Researcher: The target is a bacterial GNAT family acetyltransferase: MEEFMELTYKNIKEISQERLVDLFKSVEWESANYPAQLVQAIKNYGSVFSAWDNDKCVGLVASMDDSIMVAYVHYVLVNPQYQKYGIGKKLMQMMLEHYKDYHKVCLIGVNTAVGFYEHLGFEVNEKAKPMFYLNKNY

The starting design is a 67-residue minibinder: RLPLSKLKDGNFEAVEDDDGYVLFIYKNEKDGSLTVAMLFKPFEELSEEEIKENFKIFKERVRRRLQ

Structure prediction before any mutation:
């Protein structure tokens, strides 16, 4: 057998509902509970980078943007069974290259992921706080 | 030491990543996708023969898929 893991990285927004749901369920994210909305939301993002083990989507980085100045990275996820192959780093690097001429790329990182983002060149903004208006219907 | 840049063959290439692993990369110019193979052992643990043989296998698999 071969001595390597092979993955394909894509810049596409047309990803089947089944594959998106399987990926989001693998990380137990709430968006998996809204499959039709998830498919439509991904199609409307400014950029979507995905990693594939054959037909299985195993990683995703999806960002909203204004097409000129600012991007907000909303989804950063890798199937837990695929964590040791540098997929998250590769997807983030592809996204950062895509936005290289933008003024800034923003995200809200959970505390356990801060080191990962800092190694990619992100900086914590100590003078600002994330603020959410949460609609009770979701 | 085998300089991985000598393996470049059209849209096929080999690089060392930041963690010392060998990556084989194919860039599909028609759709912009990248096929990436990460060898299971780091570069310092691989012989030149292992790298060349696996690169050949990778290229054959990608070429077969494109037919």
């Amino acid at each position: 057998m071969e001595e390597f893991m092979e993955l394909t990285y894509k810049n596409i927004k047309e990803i089947s509902q089944e594959r998106l749901v399987d990926l989001f369920k693998s990380v137990e994210w709430e968006s998996a509970n809204y499959p039709a909305q998830l498919v439509q939301a991904i199609k409307n993002y400014g950029s979507v980078f995905s990693a594939w083990d054959n037909d299985k989507c195993v990683g995703l980085v999806a960002s909203m943007d204004d097409s000129i100045m600012v991007a907000y990275v909303h989804y950063v996820l890798v199937n837990p069974q695929y964590q040791k192959y540098g997929i998250g780093k590769k997807l983030m690097q592809m996204m950062l290259e895509h936005y290289k001429d933008y003024h800034k790329v923003c995200l809200i990182g959970v505390n356990t992921a801060v080191g990962f983002y800092e190694h990619l060149g992100f900086e914590v903004n100590e003078k600002a706080k994330p603020m959410f208006y949460l609609n009770k219907n979701y | 030491r085998l300089p991985l840049s000598k393996l470049k063959d059209g849209n096929f290439e080999a690089v060392e990543d930041d963690d010392g692993y060998v990556l084989f990369i194919y860039k599909n110019e028609k759709d912009g996708s990248l096929t990436v193979a990460m060898l299971f052992k780091p570069f310092e643990e691989l012989s030149e023969e292992e790298i060349k043989e696996n690169f050949k296998i990778f290229k054959e698999r990608v070429r077969r898929r494109l037919q």

How does it sit?

Modeller: All structures and binding effects here are computed, with nothing measured. The binder's third strand pairs with the target's N-terminal strand: binder Leu34, Val36, Met38 and the loop residue Phe40 form backbone hydrogen bonds with target Tyr9, Leu7, Met5 and Glu3, respectively. The binder's helix covers target Phe4 and offers Arg61 and Arg65 to target Glu6.

Researcher: What happens with binder valine 36 to alanine and arginine 61 to methionine?

Modeller: The modelled interaction gets much weaker. Val36 rested against target Tyr9, while Arg61 formed salt bridges with target Glu2 and Glu6. The variant has no reliable placement, so its contacts cannot explain the loss. The starting design remains the parent, the best so far.

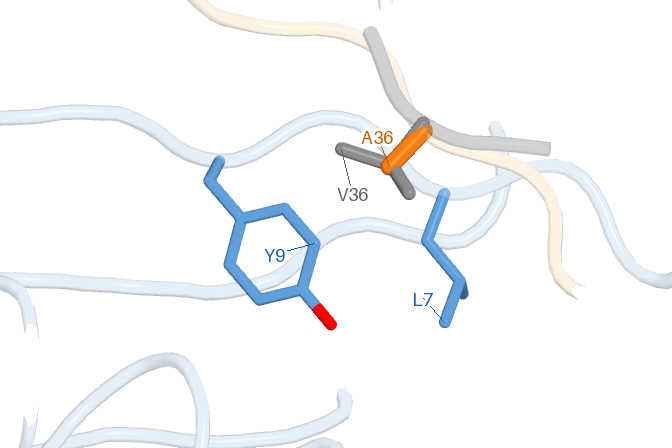
Valine 36 to alanine near target Leu7 and Tyr9, with the old side chain gray, the new orange and target residues blue. Throughout, dashed lines are the polar contacts of just the one model drawn; the text counts only contacts that most of the models share.

Researcher: And leucine 34 to tyrosine, valine 36 to arginine and alanine 37 to glycine?

Modeller: This step is predicted to impair binding greatly. The backbone bonds at 34 and 36 survive, but Arg36 lies near target Lys90, and Gly37 largely loses alanine's contact with target Phe4. Charge repulsion and a more flexible strand may both contribute.

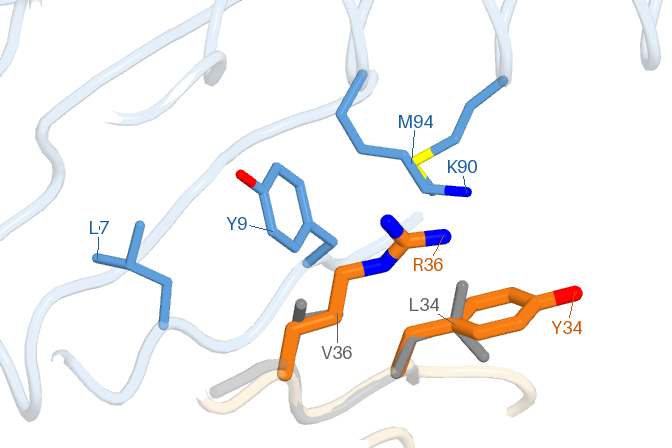
Valine 36 to arginine and leucine 34 to tyrosine, with target Leu7, Tyr9, Lys90 and Met94.

Researcher: What about serine 33 to leucine with arginine 65 to proline?

Modeller: Predicted binding is far weaker, and no dependable arrangement emerges. Ser33 only grazed the target, whereas Arg65 paired with target Glu6. Proline removes that charge and may distort the helix, though its effect is not isolated.

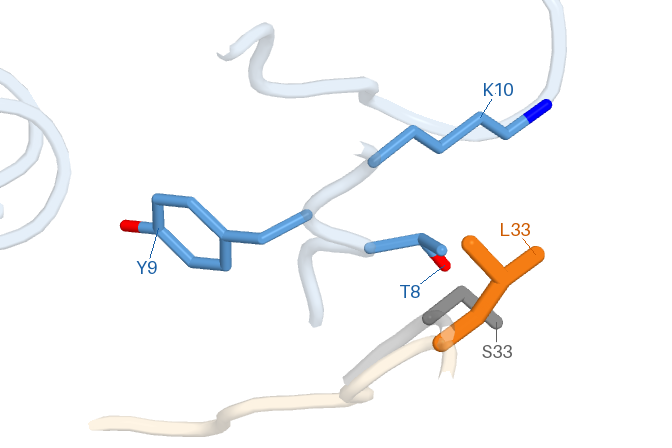
Serine 33 to leucine beside target Thr8, Tyr9 and Lys10.

Researcher: Valine 36 to phenylalanine, alone?

Modeller: The modelled interaction weakens sharply. Phe36 keeps the backbone bond to target Leu7 and the contact with Tyr9, and also reaches target Lys90. No lost contact explains this; perhaps compact, strand-favoring valine simply fits better.

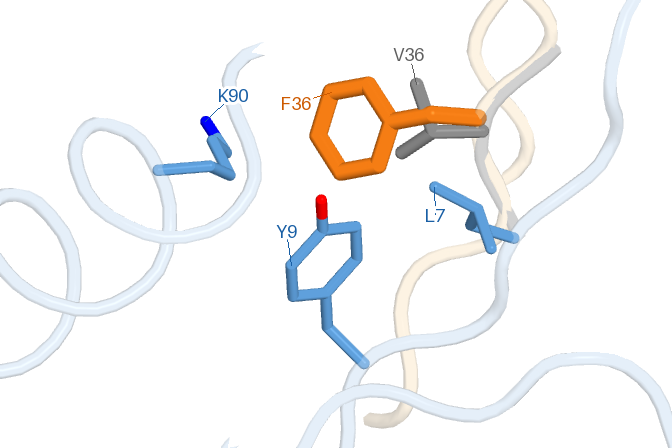
Valine 36 to phenylalanine with target Leu7, Tyr9 and Lys90.

Researcher: How do leucine 34 to glutamine, alanine 37 to tyrosine and asparagine 54 to tyrosine fare?

Modeller: Together they are predicted to impair binding. Gln34 gains a hydrogen bond to target Lys90, and Tyr37 touches target Phe4 and Glu6. However, position 54 loses its bond to the target's Glu3 backbone, and it leaves target Phe4, as do binder Ile57 and Phe58. The added bulk may displace the helix.

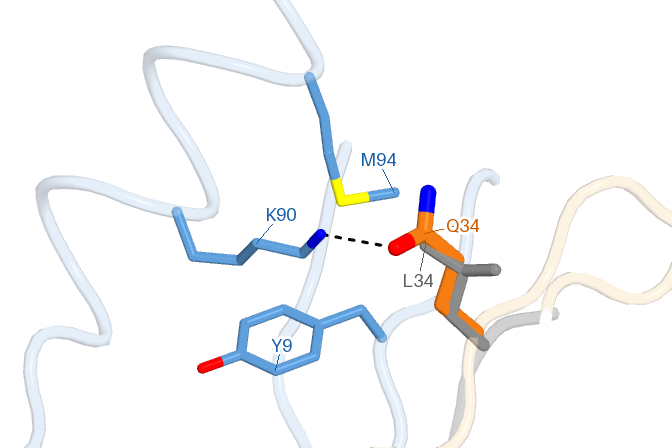
Leucine 34 to glutamine near target Tyr9, Lys90 and Met94.

Researcher: Leucine 34 to valine, leucine 39 to lysine and asparagine 54 to arginine?

Modeller: Binding is expected to be much weaker. Leu39 and Asn54 both bordered target Phe4, where added charges may be awkward to accommodate. That is conjecture, since the variant's position on the target is uncertain.

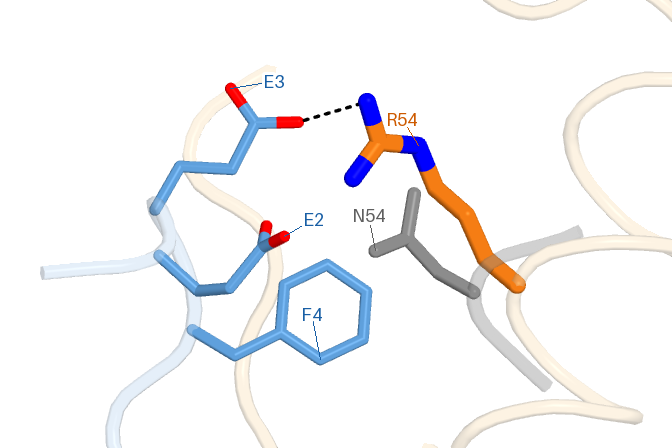
Asparagine 54 to arginine with target Glu2, Glu3 and Phe4.

Researcher: What of methionine 38 to phenylalanine and isoleucine 57 to leucine?

Modeller: Predicted binding is about unchanged, so the parent stays. Both residues remain hydrophobic and keep their target partners, Met5 and Tyr85 for 38 and Phe4 for 57. Hydrogen bonds from binder Thr35 and Asn54 disappear without evident net cost.

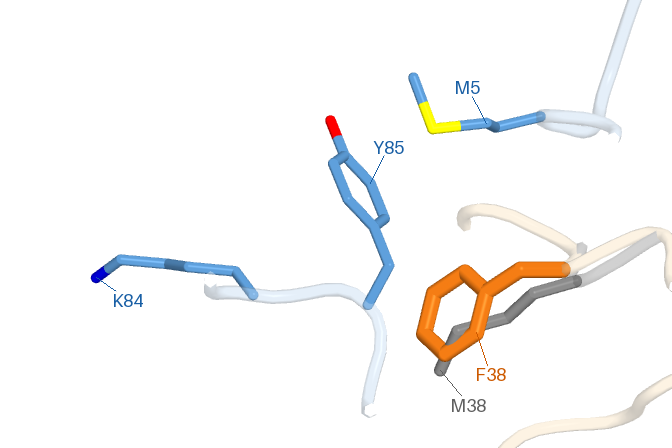
Methionine 38 to phenylalanine beside target Met5, Lys84 and Tyr85.

Researcher: And arginine 61 to histidine?

Modeller: The modelled interaction holds steady, and the substitution is not kept. A hydrogen bond to target Glu6 replaces arginine's salt bridges and its contact with target Phe4, suggesting those are dispensable when a polar partner remains.

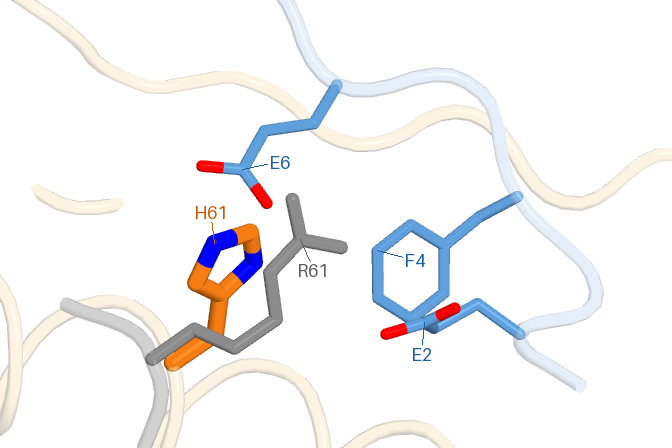
Arginine 61 to histidine near target Glu2, Phe4 and Glu6.

Researcher: Phenylalanine 40 to aspartate with arginine 61 to methionine?

Modeller: A large loss of binding is predicted. Phe40 lay against target Glu3, Phe4 and Met5; Asp40 loses that packing and the backbone bond, possibly repelled by this acidic stretch. Met61 still meets target Phe4 but cannot form salt bridges. Either substitution could contribute.

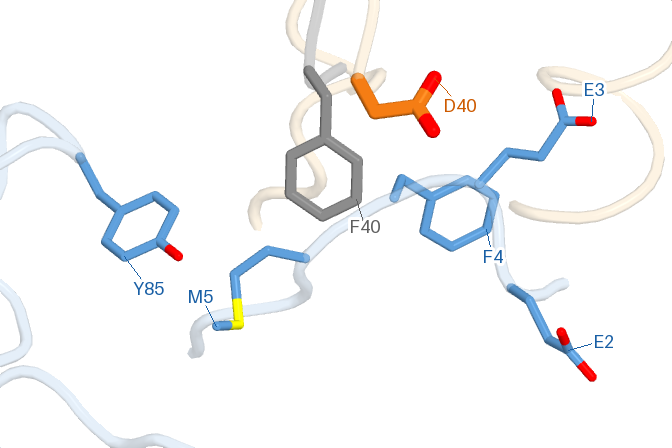
Phenylalanine 40 to aspartate with target Glu3, Phe4, Met5 and Tyr85.

Researcher: What does leucine 39 to methionine do?

Modeller: It makes little difference to predicted binding and is not carried forward. Met39 only skims target Phe4, which leucine contacted, while binder Ile57 and Phe58 pick up target Glu2 and Glu6, perhaps compensating.

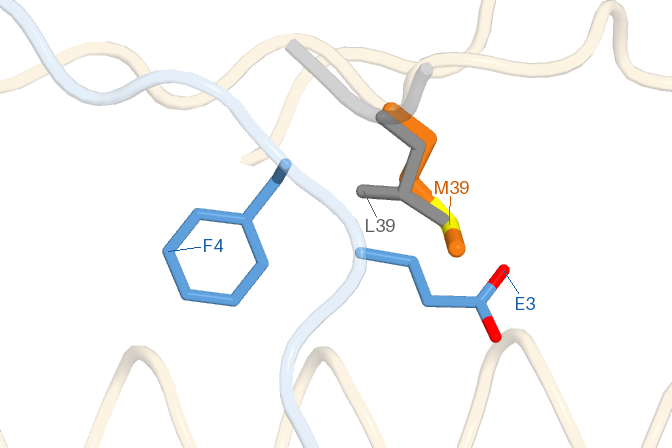
Leucine 39 to methionine beside target Glu3 and Phe4.

Researcher: Threonine 35 to asparagine, phenylalanine 40 to asparagine and arginine 61 to tyrosine?

Modeller: The modelled interaction gets far weaker. Asn35 adds a hydrogen bond to target Glu6, but Tyr61 lacks the salt bridges, Asn40 almost lets go, and Met38 loses its backbone bond to target Met5. This end of the strand pairing appears to fray.

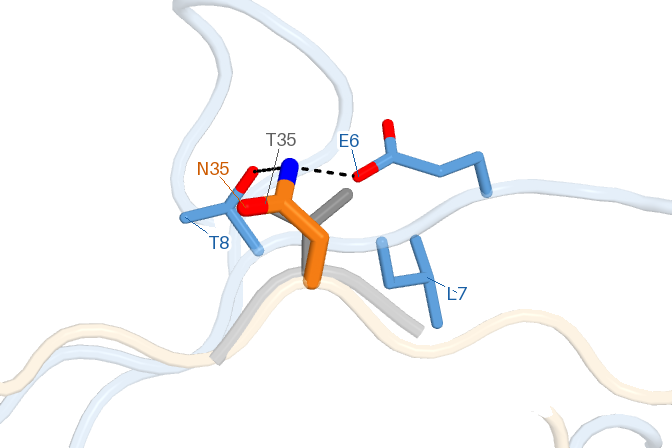
Threonine 35 to asparagine with target Glu6, Leu7 and Thr8.

Researcher: How about aspartate 18 to tyrosine and phenylalanine 58 to methionine?

Modeller: The pair is predicted to impair binding. Met58 still contacts target Phe4, while Tyr18, in a loop, gives up the salt bridge to target Lys89. That loss is a plausible cause, though the step cannot separate the two.

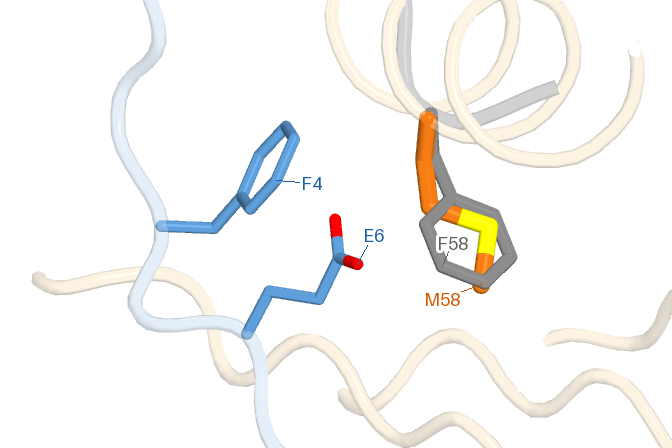
Phenylalanine 58 to methionine near target Phe4 and Glu6.

Researcher: Phenylalanine 40 to leucine and phenylalanine 58 to leucine?

Modeller: The modelled interaction gets stronger, and this becomes the parent. Leu40 keeps the backbone bond and its packing with target Glu3 and Phe4, though not Met5. Leu58 touches target Glu6 as well as Phe4, while binder Thr35 loses its bond to target Thr8. Smaller hydrophobic side chains may settle better around Phe4, but neither earns the credit alone.

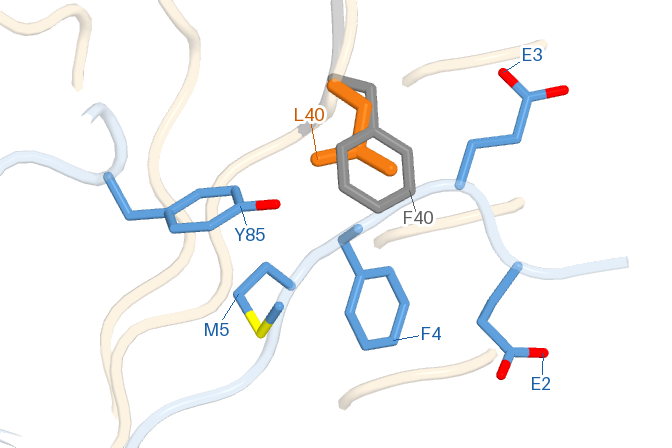
Phenylalanine 40 to leucine with target Glu3, Phe4, Met5 and Tyr85.

Researcher: And alanine 37 to asparagine?

Modeller: It is predicted to improve binding and joins the parent. Alanine touched target Phe4 and Glu6; asparagine leaves Phe4 and hydrogen-bonds to Glu6, whose carboxylate suits an amide donor. Binder Lys41 gains a salt bridge with target Glu2, which also meets binder Leu46. These gains seem to outweigh binder Glu50 approaching that same negative charge, and Leu39 and Asn54 leaving target Phe4.

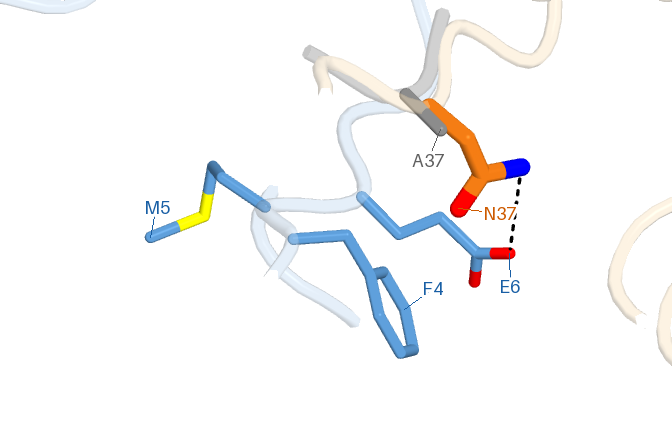
Alanine 37 to asparagine beside target Phe4, Met5 and Glu6.

Researcher: What about serine 33 to tryptophan, leucine 34 to isoleucine and phenylalanine 55 to tryptophan?

Modeller: Predicted binding strengthens, so all three enter the parent. Where serine hardly reached, Trp33 spreads its broad ring over target Thr8, Lys10 and Ile12. Ile34 retains the backbone bond to target Tyr9, and helix position 55 has no lasting target contact either way. The new packing is a likely contributor, but is not tested separately.

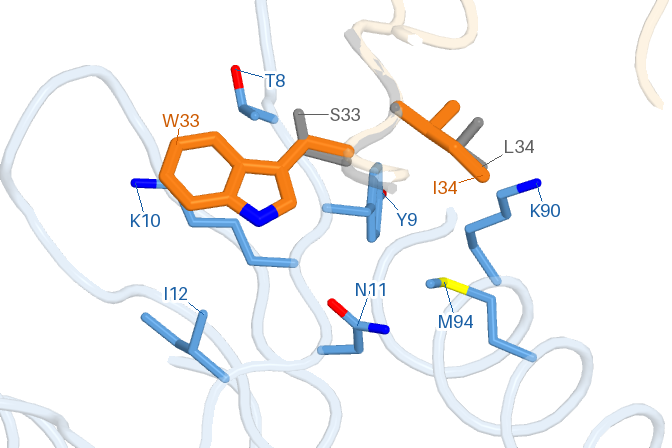
Leucine 34 to isoleucine and serine 33 to tryptophan, with target Thr8, Tyr9, Lys10 and Ile12.

Researcher: Leucine 40 to lysine?

Modeller: The modelled interaction becomes much weaker, so leucine stays. Lys40 keeps the backbone bond but trades target Tyr85 for Met5, and binder Lys41 and Leu46 lose target Glu2. Despite the nearby acids, this position seems to need a hydrophobic side chain.

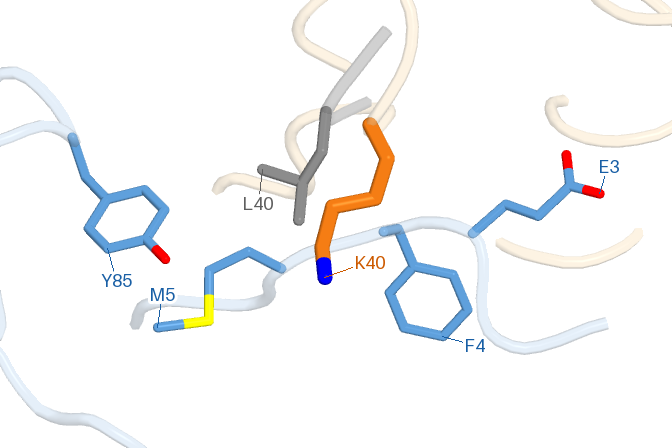
Leucine 40 to lysine with target Glu3, Phe4, Met5 and Tyr85.

Researcher: Which design is best overall?

Modeller: The one carrying Trp33, Ile34, Asn37, Leu40, Trp55 and Leu58. Its interface is confidently modelled, and it is predicted to bind far better than the start: RLPLSKLKDGNFEAVEDDDGYVLFIYKNEKDGWITVNMLLKPFEELSEEEIKENWKILKERVRRRLQ

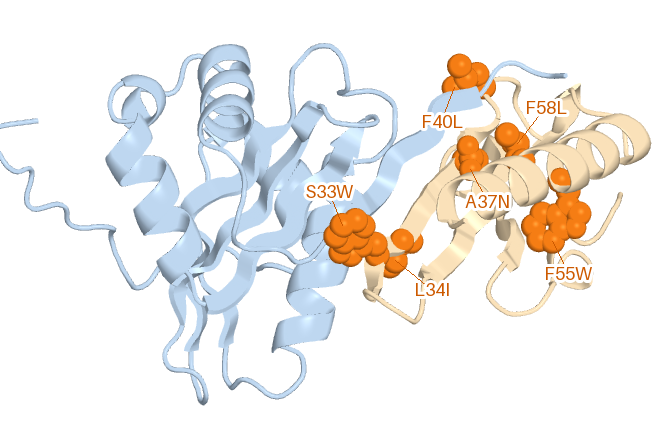
The final complex, with the target pale blue, the binder pale orange and side chains differing from the start as orange spheres.

Researcher: What does this target want from a binder?

Modeller: The predictions favor backbone pairing with the target's N-terminal strand through binder positions 34, 36, 38 and 40. Along it, they favor valine at 36, a hydrophobic residue at 38 against target Tyr85, leucine at 40, and asparagine at 37 facing target Glu6. A broad aromatic at 33, leucine at 58 over target Phe4 and an acid at 18 for target Lys89 look useful, though that evidence comes from combined steps. Arginines at 61 and 65 complement target Glu6, with histidine tolerated at 61. The predictions argue against bulk at 36, charged or polar residues at 40 and, less certainly, glycine in the strand or proline in the helix.